# Mutating a nanobody against the Vsr endonuclease

The target is the DNA mismatch endonuclease Vsr from Enterobacterales: MADIVDKTTRSKIMSQVRSTNTKPELIIRKGLYEQGFRYRLYRTDLPGKPDLCLAKYKAVIFIHGCQWHWHGCPRSRMPATNIDYWKNKIERNIIRDRQHIQQLLNKEWRILIIWECAIKKSLLTQTLLLTQQWLCNGNLRYNQIEPLNKREVLLTEAKLLSDDDF

The starting nanobody, numbered sequentially along its chain: QVQLQESGGGLVQAGGSLRLSCAASGNLSRFTSLGWYRQAPGKEREFVAGILGRDTAYADSVKGRFTISRDNAKNTVYLQMNSLKPEDTAVYYCAAFGPLPGGDYWGQGTQVTVSS

All structures here are computed, and each mutation's effect is inferred from a prediction rather than measured.

1. A57K/A59G/F97R is predicted to be very harmful. In the parent sequence, CDR2's Ala57 rests against the target's Thr125 and Gln126, CDR3's Phe97 lies on its Gln133 and Cys136, and Ala59 grazes its Glu152. Long, charged side chains may fit poorly at 57 and 97, but the mutant cannot be placed reliably, so this is only a guess.

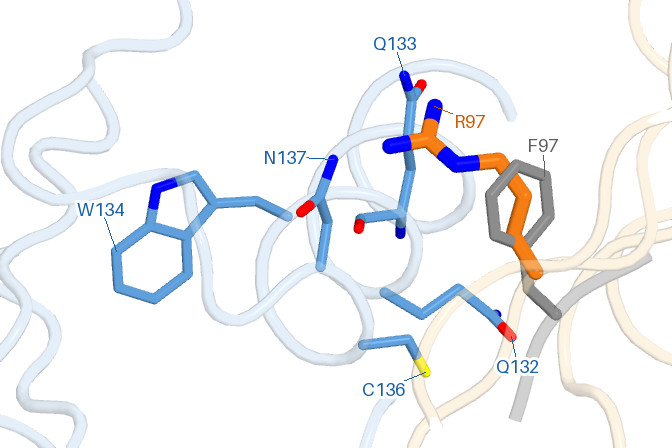
F97R (old side chain gray, new one orange) overlaid on the parent's pose near the target's Gln133 and Cys136 (blue). Each close-up shows one of several predicted models, with close polar atoms joined by dashes; the text counts only contacts that most of the models share.

2. With S33N/L52S/F97R, the modelled interaction gets much weaker, and no dependable complex emerges. The parent's Ser33, in CDR1, hydrogen-bonds to the target's Gln132, while Leu52 in CDR2 nestles against the target's Gln35, Thr125, Leu128 and Leu129. Serine would leave much of that greasy patch uncovered, though any of the mutations could be responsible.

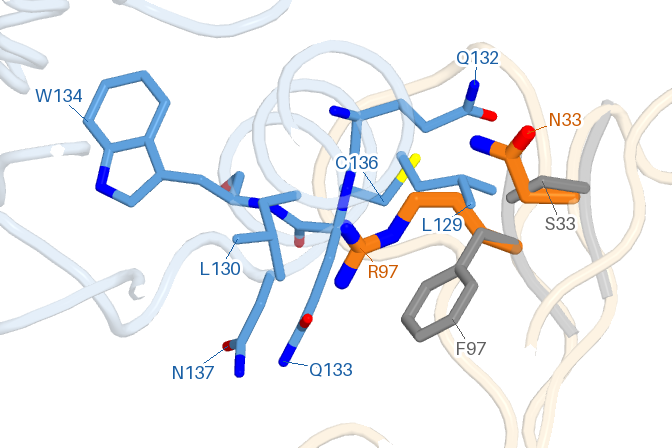
F97R and S33N overlaid on the parent's pose, with target residues including Gln132, Gln133 and Cys136.

3. A57L/Y58H/P99L scores far below the parent sequence. These mutations enlarge Ala57, replace a tyrosine that skims the target's Gln126, and remove a CDR3 proline that makes a backbone hydrogen bond to the target's Tyr57. The mutant's position is too uncertain to show which matters.

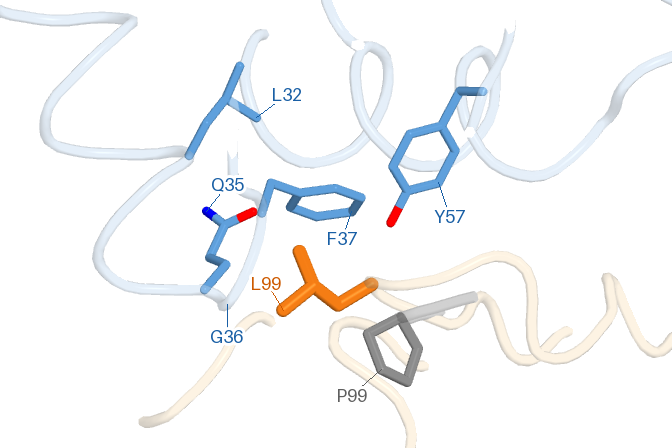
P99L overlaid on the parent's pose, near the target's Gly36, Phe37 and Tyr57.

4. T32V sharply decreases predicted affinity and leaves the binding mode unresolved. Thr32 in CDR1 leans on the target's Gln35 and hydrogen-bonds to its Gln132. Valine has nearly the same shape but no hydroxyl, suggesting that a side chain of this size needs a polar group between these glutamines.

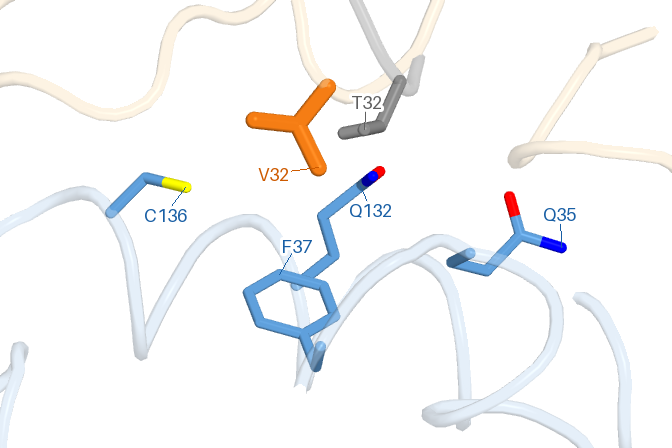
T32V with the target's Gln35, Phe37, Gln132 and Cys136.

5. T32N/G50P/T56E is predicted to do serious harm, with no trustworthy placement. Asparagine keeps position 32 polar but changes its reach. In CDR2, Gly50 and Thr56 only brush the target's Leu129 and Thr125, respectively, although proline could distort the nanobody's own backbone.

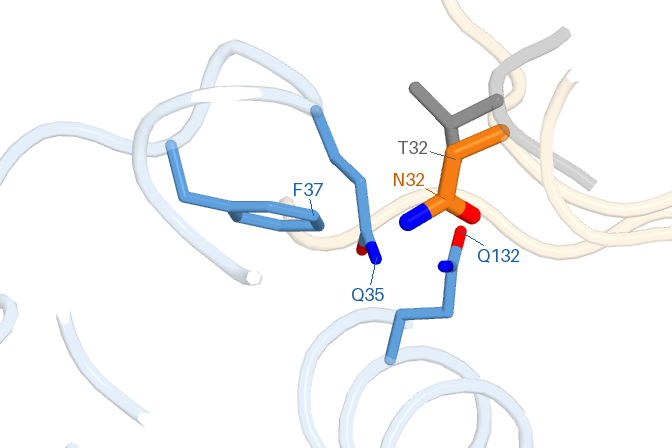
T32N overlaid on the parent's pose, beside the target's Gln35, Phe37 and Gln132.

6. For I51N/T56L/G102E, predicted affinity falls steeply. Ile51 and Thr56 are marginal contacts in the parent, whereas Gly102 in CDR3 forms a main-chain hydrogen bond with the backbone of the target's Cys136. Glutamate might disturb that approach, or asparagine might loosen CDR2, but there is no reliable structure to check.

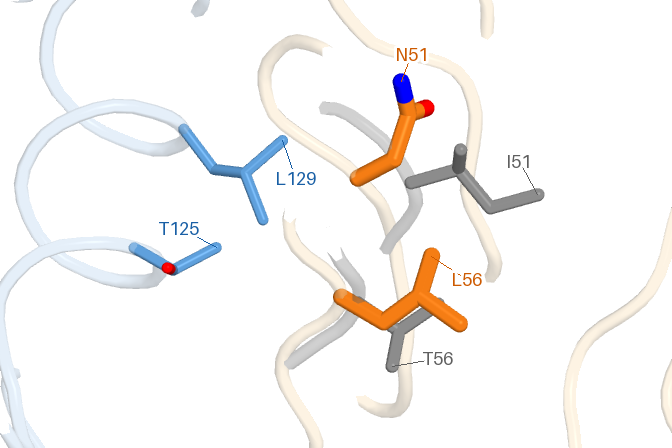
I51N and T56L overlaid on the parent's pose, near the target's Thr125 and Leu129.

7. P99L alone makes the modelled interaction stronger. Leucine retains the backbone hydrogen bond to the target's Tyr57 and adds nonpolar contact with its Gly36 and Phe37. The nanobody's Phe97 and Gly98 also gain backbone hydrogen bonds to the target's Gln132. Mutant 3 therefore probably suffered from its other mutations or from the combination. This becomes the parent sequence.

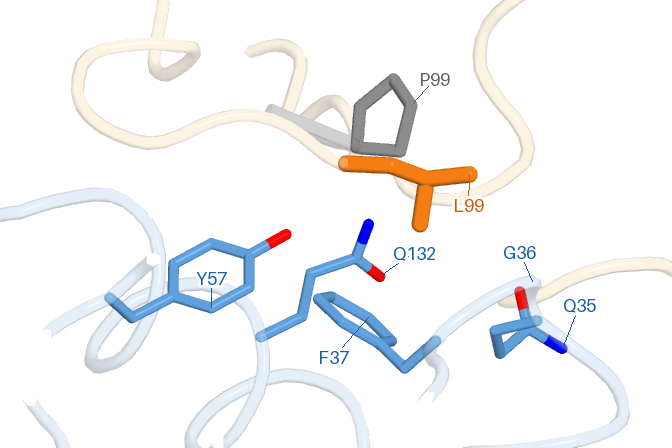
P99L with the target's Gln35, Gly36, Phe37, Tyr57 and Gln132.

8. S33D/L52A/A59L lands far below the new parent and yields no credible complex. Aspartate puts a charge where Ser33 touches and hydrogen-bonds to the target's Gln132, and leucine adds bulk near its Glu152. Ala52 probably cannot cover the target's Leu128 and Leu129 as leucine did, but the effects cannot be separated.

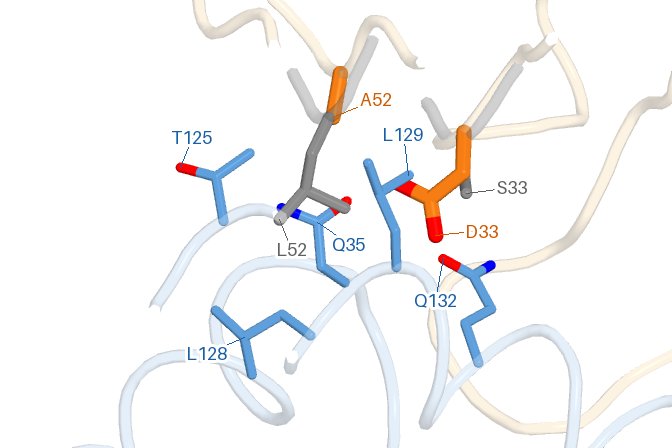
L52A and S33D overlaid on the parent's pose, with target residues including Leu128, Leu129 and Gln132.

9. The modelled interaction also weakens greatly with S33W/L100F/P101D, and the docking becomes uncertain. Tryptophan may be too large for Ser33's place beside the target's Gln132. In CDR3, Leu100 makes only glancing contact, but Pro101 sits against the target's Lys56 and Tyr57, a fit that aspartate may not reproduce.

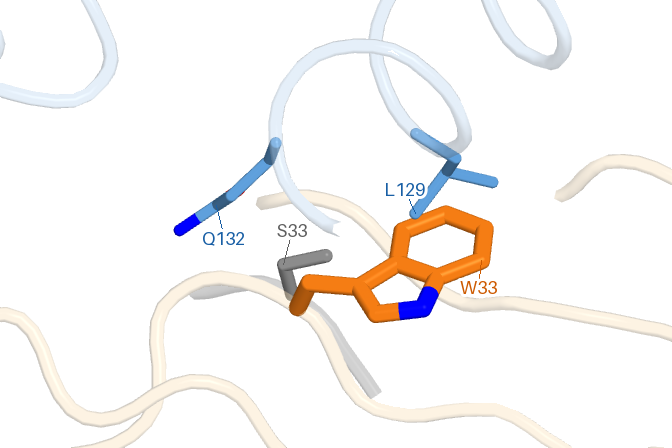
S33W overlaid on the parent's pose, next to the target's Leu129 and Gln132.

10. L52I is predicted to be very harmful. Isoleucine is as large and greasy as leucine but branches closer to the backbone, which may spoil the fit against the target's Gln35, Thr125, Leu128 and Leu129 in this parent. No reliable pose is available to confirm that.

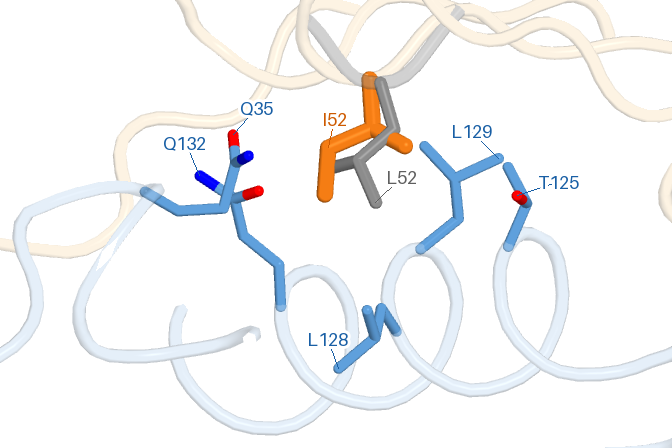
L52I overlaid on the parent's pose, facing the target's Gln35, Thr125, Leu128 and Leu129.

11. D104T brings a large decrease in predicted affinity, again without a settled binding mode. Asp104 in CDR3 rests on the target's Cys136, and threonine removes its charge and adds a branch near the backbone. That modest contact does not explain so large a loss.

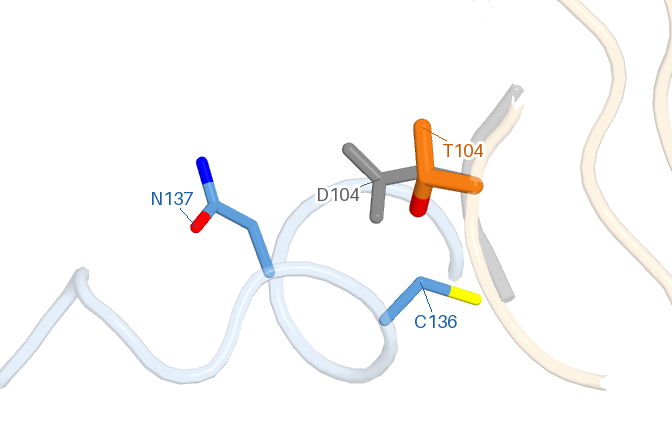
D104T overlaid on the parent's pose, by the target's Cys136 and Asn137.

12. T32G scores below the parent sequence. Here Thr32 hydrogen-bonds to the target's Gln35, whereas glycine merely grazes its Gln132. The neighboring Ser33 also stops nestling against Gln132, and these losses plausibly account for the drop.

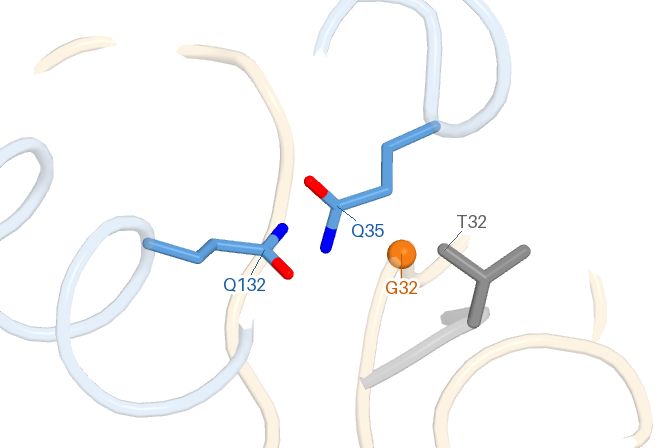
T32G with the target's Gln35 and Gln132.

13. T32G/L52I/L99P increases predicted affinity, even though T32G and L52I each lowered it alone. Ile52 meets the target's Gln35, Leu128 and Leu129 but eases off Thr125. The restored Pro99 keeps leucine's contacts with the target's Gly36, Phe37 and Tyr57. Gly32 gives up the hydrogen bond to Gln35, while Ser33 gains a backbone one to Gln132 and Phe97 loses its own. The loops may settle differently together, though the contacts do not clearly explain the gain. All three mutations carry forward.

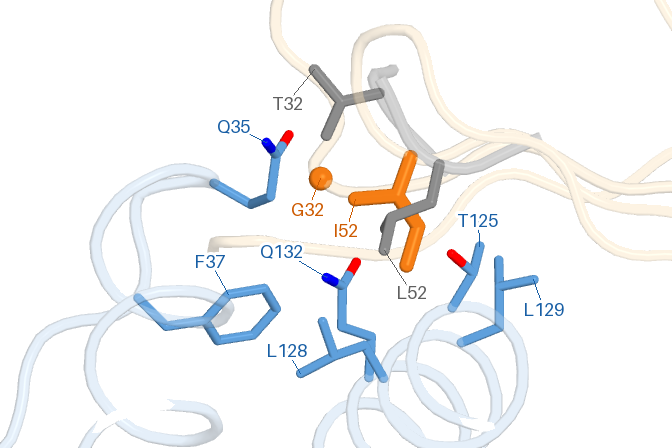
L52I and T32G with target residues including Gln35, Leu128, Leu129 and Gln132.

14. D55S/L100R/D104T is predicted to be helpful. Ser55 and Arg100 stay at the fringe, like the residues they replace. Thr104 now hydrogen-bonds to the backbone of the target's Cys136, and Gly32 gains a backbone hydrogen bond to its Gln132. These bonds may contribute, but D104T fared badly alone in mutant 11, so no single mutation can take the credit. This is the new parent sequence.

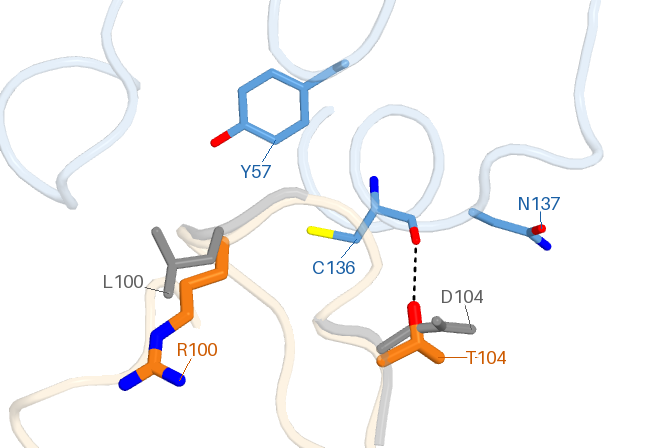
D104T and L100R with the target's Tyr57, Cys136 and Asn137.

15. G32T makes the modelled interaction much weaker. Threonine touches the target's Phe37 and hydrogen-bonds to its Gln132, but Ser33 loses its backbone and side-chain bonds to that glutamine, and Pro99 slips off the target's Gly36. Threonine beat glycine in an earlier background, yet here it seems to keep CDR1 from seating properly.

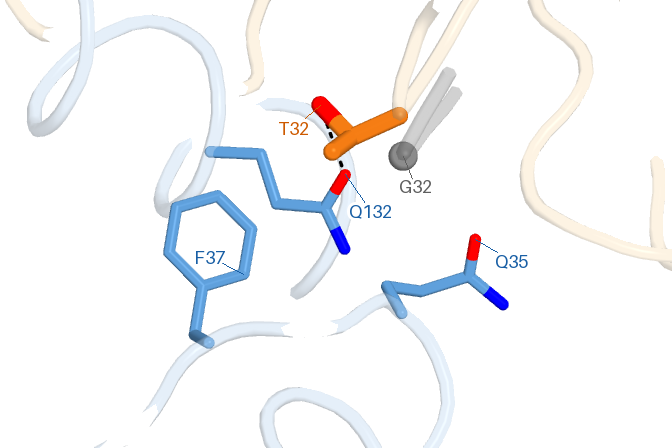
G32T with the target's Gln35, Phe37 and Gln132.

16. G32N/R100N/G102P scores far below the parent sequence and cannot be docked with confidence. Asparagine may disrupt Gly32's backbone bond to the target's Gln132. Arg100 and Gly102 only skim the target near its Cys136, but proline could reshape CDR3, so the cause remains open.

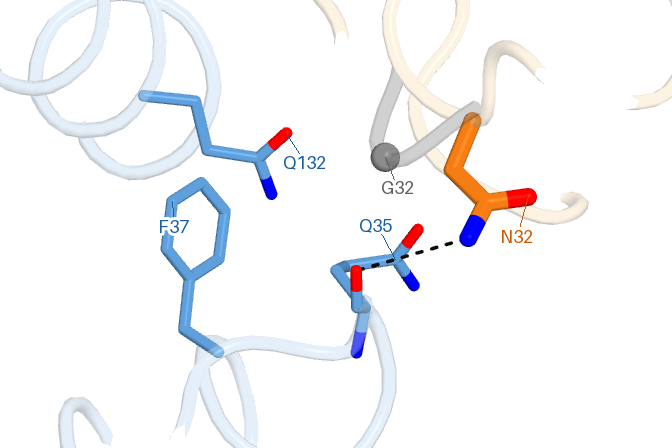
G32N overlaid on the parent's pose, near the target's Gln35, Phe37 and Gln132.

The best design is mutant 14, which carries T32G/L52I/D55S/L100R/D104T relative to the start and scores far above it, with a confidently predicted interface: QVQLQESGGGLVQAGGSLRLSCAASGNLSRFGSLGWYRQAPGKEREFVAGIIGRSTAYADSVKGRFTISRDNAKNTVYLQMNSLKPEDTAVYYCAAFGPRPGGTYWGQGTQVTVSS

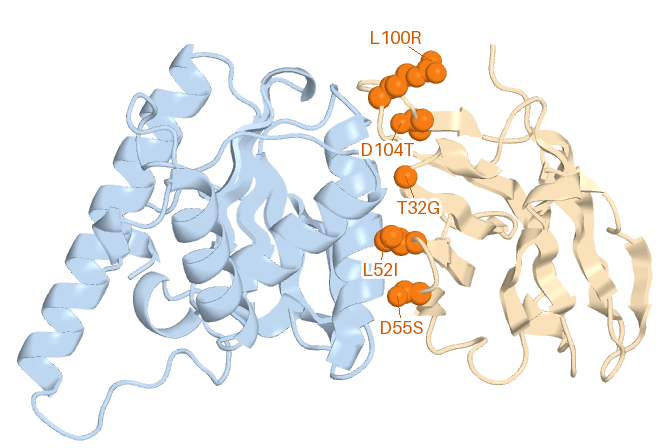
The final complex, with the target pale blue, the nanobody pale orange and side chains that differ from the start as orange spheres.

The predictions favor a binder that pairs hydrogen bonds to the target's Gln132 with nonpolar cover for its Leu128 and Leu129. In the final nanobody, small Gly32 and Ser33 supply the bonds, while Ile52 and framework Phe47 supply the cover, with Ala57 alongside. Tyr37 and Phe97 set aromatic rings against the target's Gln133, and framework Asp60 forms a salt bridge with its Arg151, although neither framework contact was varied.

In CDR3, the predictions favor a nonpolar residue at 99, proline or leucine, against the target's Gly36 and Phe37. Pro101 rests on the target's Lys56 and Tyr57, and Thr104 offers a hydrogen bond to the backbone of its Cys136.

Avoid adding a side chain at 32 in this final background. Shrinking residue 52, enlarging 33 or 57, and putting arginine at 97 also look risky, though these were only tried in combination. Judge positions 32, 52 and 104 together with the rest of the sequence, since their final residues were each predicted to be harmful when introduced alone.